Reading nanobody substitutions against HypD

The target is the hydrogenase maturation factor HypD from Rhodobacter capsulatus.

Target sequence: MKFASEFRDPALAKGLLAEIARLADQIGATAEKPVHIMEICGGHTHSIFRYGLDKLIHPGIEFIHGPGCPVCVLPRARVDECIEIAGRPEVIFCTFGDAMRVPGSKLSLMQAKAAGADIRMVYSPLDALELARRNPGREVVFFGLGFETTTPSTALAIQQAAREGLANFSVFCNHITVPEPIRALLDDPYMRLDGFIGPGHVSMVIGIHPYDFIAEDYGKPLVVAGFEPTDLLQSVLMVLRQISQGRAAIENQYARVVPEHGNRVSLAAIADVYERRPSFEWRGLGEIDASGLRIRAAYRAHDAEEKFGVGYAGQRAAVEEAEGCACGAVMTGRMKPVACAQFGKGCTPEMPLGALMVSSEGACAAYWQYGGARAAE

Starting nanobody binder, numbered sequentially rather than by an antibody scheme: EVQLVESGGRLVRTGGSLRLSCAASGFEFSEYGMGWFRQAPGKEREVVASINYKGNKTYHADFVKGRFTISRDNAKNTVYLQMNSLKPEDTAVYYCAKDMFLTWKGGFEYWGQGTQVTVSS

Predicted structure:
């Protein structure tokens, strides 16, 4: 096996692959009738493709690349709203770098920066907070993008700005949650999911119990997994054991890092600063109830949507996906990236049509780099 | 809008029993965990008990274990705290709260006004 020698413990990996194959055969999983396992976190998507786990594993096991990459689910309308804010002459707009290339309806943030908007790449909300301190005559806006892994640091930055009376710092909040889109997918009568690889980093914050409904209400196993190849293989094996035994439970393969009940300090900070939106748009998935976060009234001075009258505080237009872009179908497992008519033609990492081609954690980008030939071939 | 209304707090004698109720509205009650907290004068608010969305998993703080029982009725949108073998140190204002994150042990929000429990010697 070409990629087995790249593993930290090749003998362990070989043993796990053999046991996975035995259980897959016992279950009757075949390439024609596979067991569908959704990996939720974009970090797991990246690791699967980097180490070729999708090719090394038994052909009766099919990975479905879920909505756990925040860039991958960023709606075109939210990019447009970022550009509207960033286009104001008083604004310094701060964003994580991977969001800059996500296509809006007309421009990306990178294109808006080239056209003269003051858009700066930052590595944490604290960088934006420091810019606000150094630039009292400017409005510094941080793009709050990410799941529960990143939400605590944005909450702490808002709390700190409030304590300092730093009136020129605000957040354009696009923080989202993991459990709610999973429920929406499980309620979809066209989705066939047999088990889950749960996110490692998100679960450090929220623990494992937010997933209980997946096992208890939908009868599907979920295993919270680490990011090493052997962590992923062991987690697949744990999912298959549950299936073979006719049971469904939430198991923690990553217990060395993930506390059962999450991080109480982080959860308290999030609960102090944010509340759930009634509904929130997800690129490729539509509106999902209670899946997004908004800044509470107590911190309204730091809410960019309220400050600038955009987004959910303003008038939102419906924005369709680019013609020929199949991001929704790829993300839900209905289509592989290489089957998309635009793959390698109108959609490339240099000129992405859809969000899944932007981040290395996106399925289209992973196929481009690791698993797929360019469609031009 | 989310509302949580605690009731049932009163004066009771040491060794007595009391049942607290929390009526919830403004959210899908059956999808979220709930908790009971207390705050004695001059002390920080502390967790007493919590319960997951379905009611089949519970947590009780060590200082109340064996004496207090949390439960819920999803048909009535109500969470309960049954308090037995009450001690003077159980004297506090008792609050219920909603779990924001389905953790049922952290990230609680939307605190009610509370209900006073007083345990006399």
């Amino acid at each position: 096996m070409k990629f087995a020698s790249e593993f930290r413990d090749p003998a362990l990996a070989k043993g796990l692959l053999a046991e996975i194959a035995r259980l897959a055969d016992q279950i009757g999983a075949t390439a024609e009738k596979p067991v569908h396992i959704m990996e939720i976190c974009g970090g797991h998507t990246h690791s699967i493709f980097r180490y070729g786990l999708d090719k090394l594993i038994h052909p009766g096991i099919e990975f479905i690349h879920g909505p756990g990459c925040p860039v991958c689910v960023l709606p075109r309308a939210r990019v447009d709203e970022c550009i509207e804010i960033a286009g104001r002459p008083e604004v310094i707009f701060c964003t994580f770098g991977d969001a800059m290339r996500v296509p809006g309806s007309k421009l990306s943030l990178m294109q808006a920066k080239a056209a003269g908007a003051d858009i700066r790449m930052v590595y944490s909300p604290l960088d934006a907070l420091e810019l606000a301190r150094r630039n009292p005559g400017r409005e510094v806006v941080f793009f709050g993008l990410g799941f529960e892994t990143t939400t605590p640091s944005t909450a702490l930055a808002i709390q700190q700005a409030a304590r300092e009376g730093l009136a020129n710092f605000s957040v354009f909040c696009n923080h989202i949650t993991v459990p709610e889109p999973i429920r929406a997918l499980l309620d979809d009568p066209y989705m066939r999911l047999d088990g889950f690889i749960g996110p490692g980093h998100v679960s450090m914050v929220i623990g494992i119990h937010p997933y209980d409904f997946i096992a208890e209400d939908y009868g599907k196993p979920l295993v919270v997994a680490g990011f090493e190849p052997t962590d992923l293989l062991q987690s697949v094996l744990m999912v298959l054991r549950q299936i073979s035994q006719g049971r469904a439970a939430i198991e923690n393969q990553y217990a060395r890092v993930v506390p059962e009940h999450g991080n109480r300090v982080s959860l308290a900070a999030i609960a102090d600063v944010y509340e759930r939106r009634p509904s929130f748009e997800w690129r490729g998935l539509g509106e999902i109830d209670a899946s997004g976060l908004r800044i509470r009234a107590a911190y309204r001075a730091h809410d960019a949507e309220e400050k600038f009258g955009v987004g959910y505080a303003g008038q939102r237009a419906a924005v369709e996906e680019a013609e020929g872009c199949a991001c929704g179908a790829v993300m839900t497992g209905r289509m592989k990236p290489v089957a998309c008519a635009q793959f390698g033609k109108g959609c490339t990492p240099e000129m992405p049509l859809g969000a899944l081609m932007v981040s290395s954690e996106g399925a289209c980008a992973a196929y481009w780099q690791y698993g797929g030939a360019r469609a031009a071939e | 809008e989310v509302q949580l209304v605690e009731s049932g707090g009163r004066l009771v004698r040491t060794g007595g029993s009391l049942r607290l109720s929390c009526a919830a509205s403004g959210f899908e009650f059956s999808e979220y965990g709930m908790g009971w907290f207390r705050q004695a004068p001059g002390k920080e608010r502390e967790v007493v008990a919590s319960i997951n969305y379905k009611g089949n998993k519970t947590y009780h703080a060590d200082f109340v274990k064996g004496r207090f029982t949390i439960s819920r009725d999803n048909a009535k949108n109500t969470v309960y705290l049954q308090m037995n073998s009450l001690k003077p140190e159980d004297t506090a204002v008792y609050y219920c709260a909603k779990d924001m994150f389905l953790t049922w042990k952290g990230g609680f929000e939307y605190w009610g006004q509370g209900t006073q429990v007083t345990v006399s010697s």

Every structure and outcome here is a computed prediction, not a laboratory measurement.

What happens when the binder takes p.Asn56Tyr, p.Met100Tyr and p.Glu109Asn together? Its Asn56 hydrogen-bonds to target Glu216, its Met100 rests against target Ala271, Tyr274 and Glu275, and its Glu109 forms a salt bridge with target Arg296. The modelled interface deteriorates sharply, and the start remains the working design. No reliable pose emerges. Lost polar contacts may contribute, but no single substitution can be blamed.

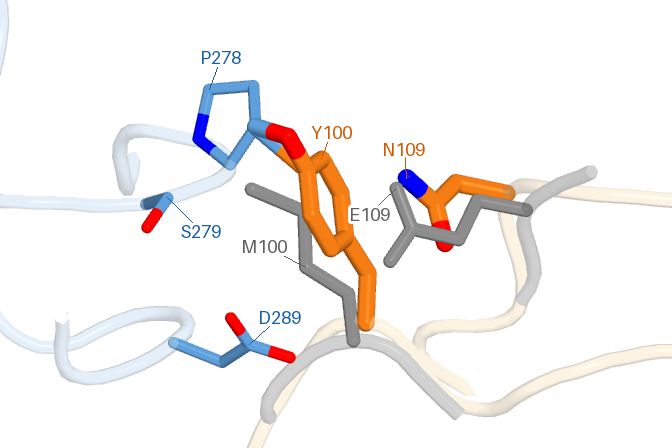
Binder p.Met100Tyr and p.Glu109Asn near target Pro278, Ser279 and Asp289, with the old binder overlaid on the new pose (old side chains gray, new orange, target blue). Dashes in these pictures mark polar contacts in a single prediction; the discussion ignores those that don't recur across predictions.

How does p.Lys54Leu fare in CDR2, where the lysine forms salt bridges with target Glu216 and Asp217? This mutant underperforms badly in silico and cannot be placed with confidence. Leucine has no charge to offer these acidic neighbors, which probably explains the loss.

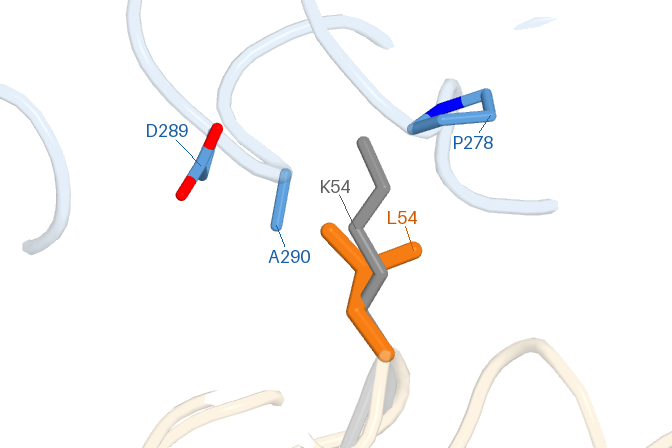
Binder p.Lys54Leu near target Pro278, Asp289 and Ala290, with the old binder overlaid on the new pose.

What about p.Tyr32Leu in CDR1 with p.Glu109Asp in CDR3? The tyrosine lies against target Arg276, and the glutamate pairs with target Arg296. The modelled interface holds about level, and neither substitution is kept. Binder Leu32 finds no stable partner, while Asp109 retains the salt bridge, adds a backbone hydrogen bond to target Arg296 and touches target Ala271. Losses and gains may cancel.

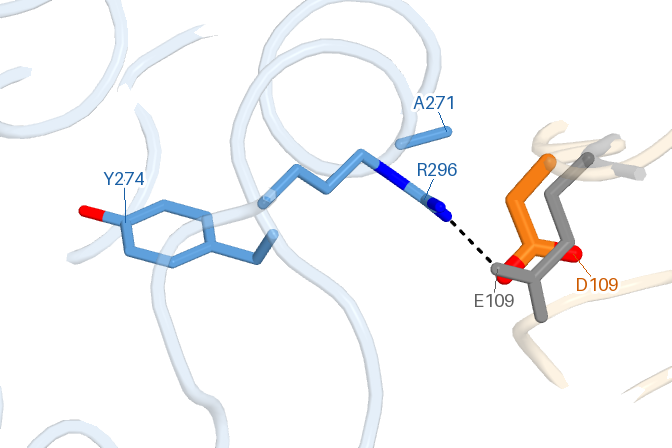
Binder p.Glu109Asp with target Ala271, Tyr274 and Arg296.

And if p.Glu109Asp comes with p.Lys57Ser, replacing a CDR2 lysine that pairs with target Asp212? The mutant underperforms by a wide margin in silico, with no dependable pose. Since the aspartate is tolerated in the previous mutant, suspicion falls on the serine, though it is not tested alone.

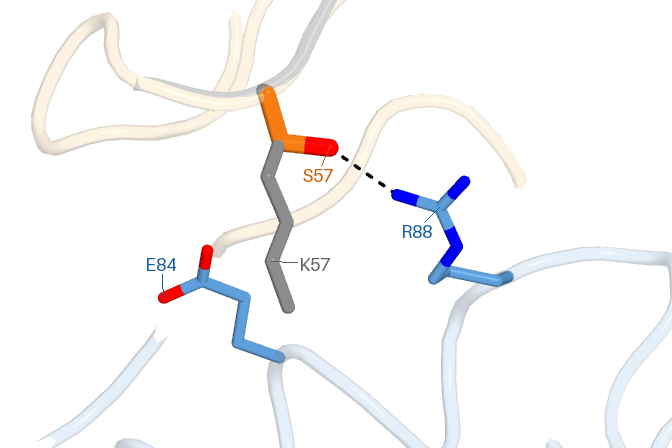
Binder p.Lys57Ser near target Glu84 and Arg88, with the old binder overlaid on the new pose.

What follows from combining p.Glu28Lys, p.Lys105Glu and p.Glu109Asp? Binder Glu28 in CDR1 has no regular partner, while in CDR3 Lys105 hydrogen-bonds to target His261 and Glu109 pairs with target Arg296. The modelled interface improves, and this mutant becomes the working design. Its Lys28 forms a salt bridge with target Asp289, and its Glu105 forms another with target Arg264. Its Asp109 trades the salt bridge to target Arg296 for a backbone hydrogen bond and touches target Ala271. Better charge matching is a plausible cause, though the three effects cannot be separated.

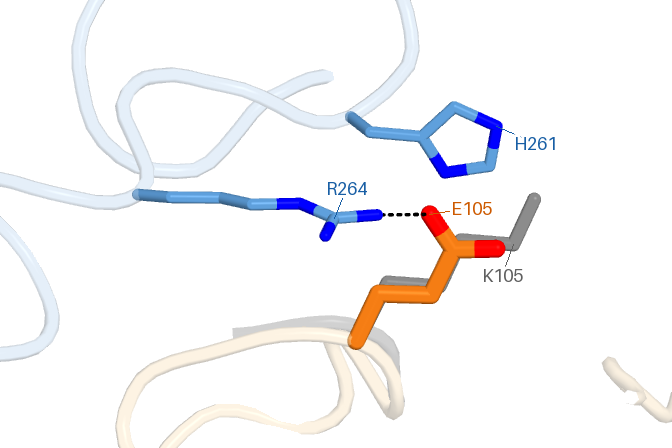
Binder p.Lys105Glu with target His261 and Arg264.

What does p.Gly107Tyr do, given that this CDR3 glycine only grazes target Leu267, Ala268 and Ala271? The modelled interface deteriorates greatly, so the glycine stays. The tyrosine hydrogen-bonds to target Arg264 and the His261 backbone and leans on Leu267, but binder Lys28, Tyr32 and Tyr53 lose their respective contacts with target Asp289, Arg276 and Phe213. Accommodating a rigid ring may shift the other loops.

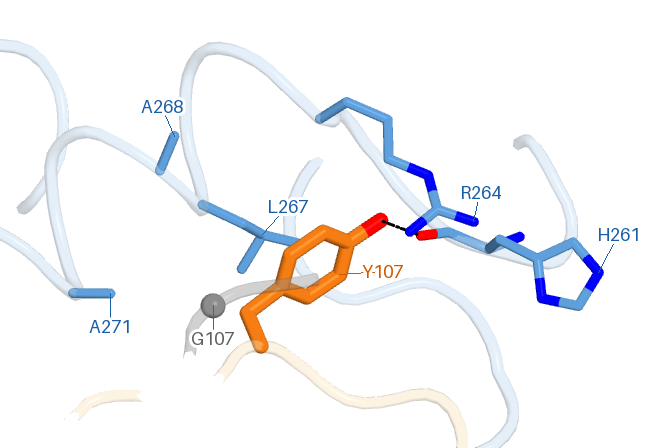
Binder p.Gly107Tyr with target His261, Arg264 and Leu267.

How does the design respond to p.Tyr110Arg, where the CDR3 tyrosine touches and hydrogen-bonds to target Glu275? It underperforms in silico, and the substitution is dropped. The arginine forms a salt bridge with Glu275 but also sits near target Arg296, where repulsion may offset the gain. Binder Lys28 and Tyr32 again lose their partners.

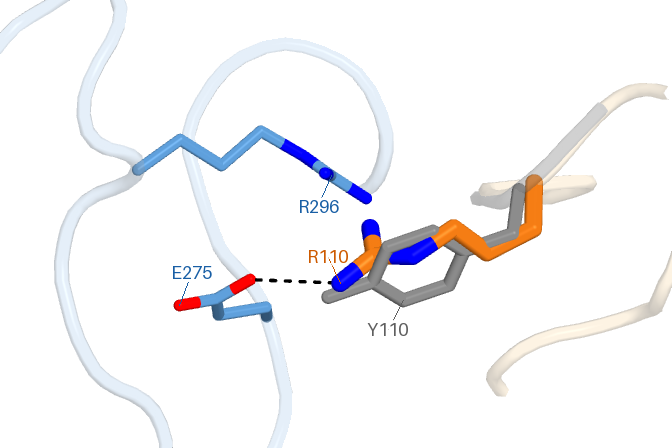
Binder p.Tyr110Arg with target Glu275 and Arg296.

What of p.Gly107Arg, at the glycine that skims the target helix around Leu267? This mutant outperforms the working design in silico and replaces it. The arginine hydrogen-bonds to the backbone of target His261 and lies along Leu267, while binder Phe101 and Leu102 gain contacts with target Pro210 and Phe213. A flexible chain may fit where a ring disturbs the other loops. Nearby positive charge on target Arg264 and the loss of binder Lys57's salt bridge are apparently tolerable.

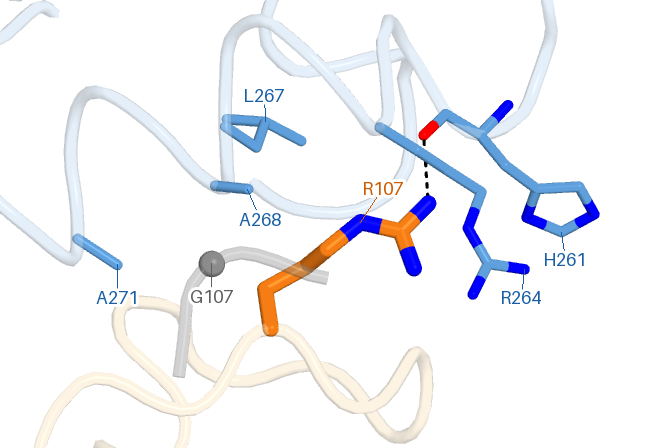
Binder p.Gly107Arg with target His261, Arg264 and Leu267.

What happens with p.Phe101Met and p.Leu102Thr in CDR3? The phenylalanine sits against target Ile206, Pro210 and Leu267, and the leucine against target Phe213. The modelled interface deteriorates severely, leaving no trustworthy pose. This hydrophobic patch probably needs more nonpolar bulk than the pair supplies, though either substitution could be responsible.

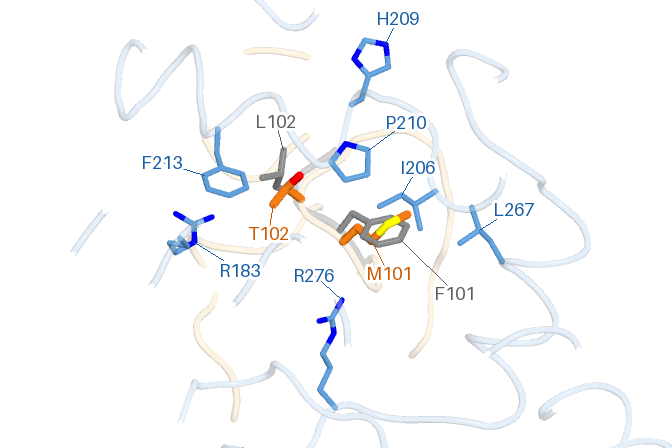
Binder p.Phe101Met and p.Leu102Thr with target Ile206, Pro210, Phe213 and Leu267.

How does p.Met100Tyr behave alone? The CDR3 methionine now touches target Leu267 and Ala271 and makes a backbone hydrogen bond to target Arg276. The mutant underperforms slightly in silico and is set aside. Tyrosine keeps that bond and instead meets target Ile270, Arg276 and Leu293. These contacts do not explain the small decline.

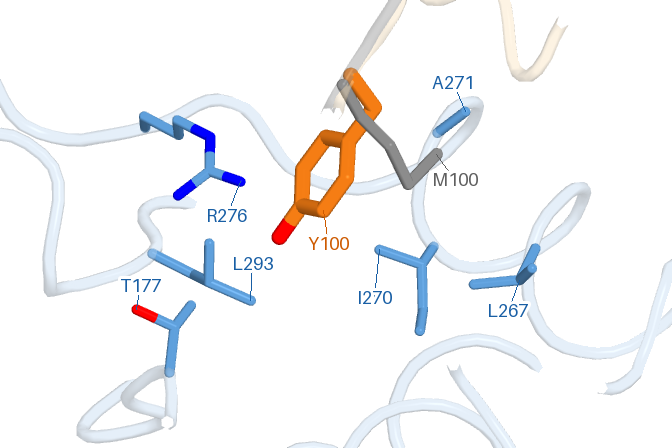
Binder p.Met100Tyr with target Ile270, Arg276 and Leu293.

What if p.Met100Phe replaces that methionine while p.Phe101Tyr alters the ring against target Ile206, Pro210 and Leu267? The modelled interface improves, and both substitutions enter the working design. Binder Phe100 keeps the backbone bond and contacts target Ile270, Arg276 and Leu293. Binder Tyr101 nestles among target Pro179, Ile206 and Pro210 and hydrogen-bonds to target Glu148. Adding a polar bond while preserving aromatic packing may help, but neither substitution is isolated.

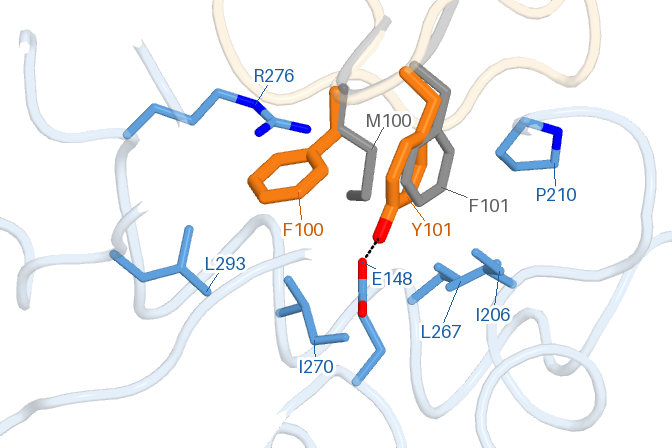
Binder p.Met100Phe and p.Phe101Tyr with target Glu148, Ile206, Pro210, Ile270 and Leu293.

What comes of p.Tyr32Glu, which puts an acid in place of the ring lying on target Arg276? In silico, the mutant underperforms heavily. Despite their opposite charges, the glutamate hardly reaches Arg276, and binder Thr103 and Glu105 lose contact with target His209. Because leucine is tolerated here in an earlier combination, the added charge may matter more than the missing ring.

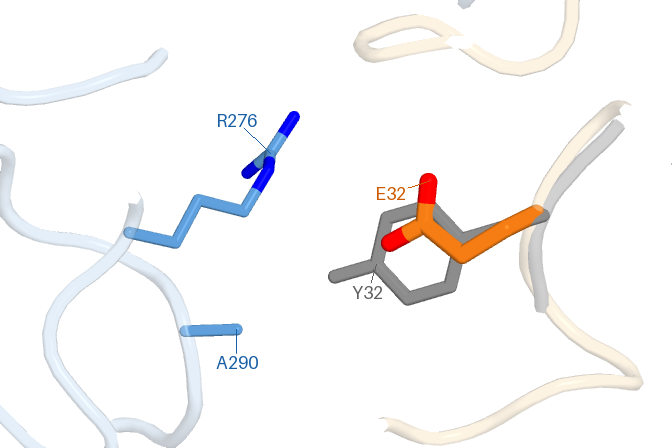
Binder p.Tyr32Glu with target Arg276 and Ala290.

How do p.Phe100Tyr, p.Tyr101Phe and p.Thr103Gln fare together? The phenylalanine contacts target Ile270, Arg276 and Leu293, the tyrosine bonds to target Glu148, and the threonine touches target His209 and Pro210. The modelled interface deteriorates steeply, and the binder's placement becomes uncertain. Binder Tyr100 and Phe101 hold a pose together in an earlier mutant, which suggests that the longer glutamine fits poorly.

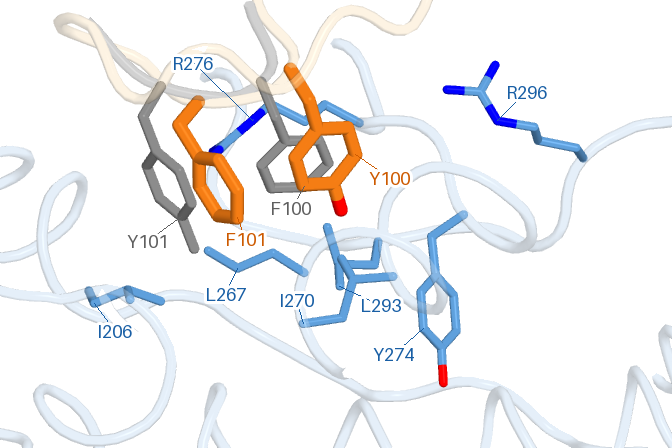
Binder p.Phe100Tyr and p.Tyr101Phe near target Ile206, Ile270 and Arg276, with the old binder overlaid on the new pose.

What does p.Tyr101Val do at the ring that meets target Glu148, Pro179, Ile206 and Pro210? The mutant greatly underperforms the working design in silico and yields no convincing pose. Valine is hydrophobic, but it is probably too short to span the patch, and its side chain cannot hydrogen-bond.

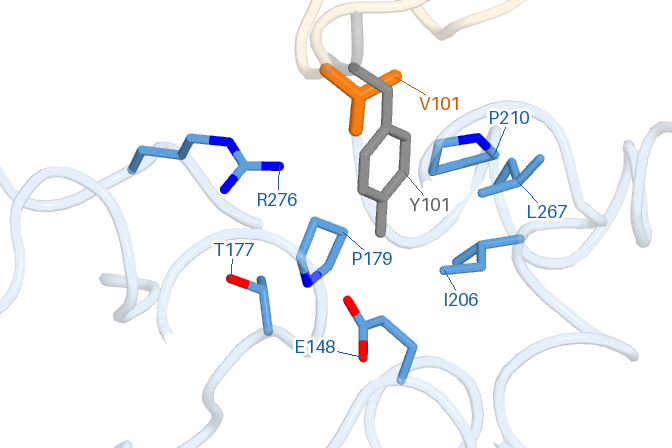
Binder p.Tyr101Val with target Glu148, Pro179, Ile206 and Pro210.

The best design overall carries p.Glu28Lys, p.Met100Phe, p.Phe101Tyr, p.Lys105Glu, p.Gly107Arg and p.Glu109Asp. It far outperforms the start in silico, and its interface is predicted with confidence.

Its sequence: EVQLVESGGRLVRTGGSLRLSCAASGFKFSEYGMGWFRQAPGKEREVVASINYKGNKTYHADFVKGRFTISRDNAKNTVYLQMNSLKPEDTAVYYCAKDFYLTWEGRFDYWGQGTQVTVSS

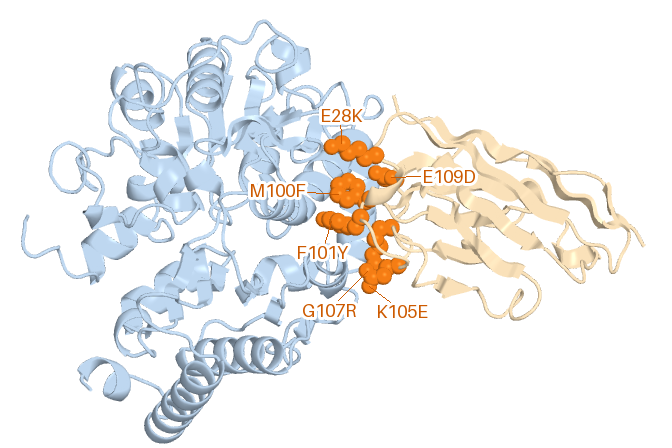
The final complex, with the target pale blue, the binder pale orange and side chains that differ from the start as orange spheres.

Against HypD, the predictions favor a CDR3 with a nonpolar, aromatic center: phenylalanine at binder position 100 against target Ile270 and Leu293, tyrosine at 101 covering target Ile206 and Pro210 while reaching Glu148, leucine at 102 against target Phe213, and a compact threonine at 103. Around this center, they favor lysine at 54 for target Glu216 and Asp217, a flexible arginine at 107 for target His261 and Leu267, and tyrosine at 110 for target Glu275. Binder Lys28, Glu105 and Asp109 are supported as a group, and Lys57 seems worth keeping even though its salt bridge comes and goes.

The predictions disfavor leucine at binder position 54, smaller side chains in the hydrophobic center, glutamate at 32, tyrosine at 107 and arginine at 110. A new local bond seems to help only when the rest of the binder can stay well seated.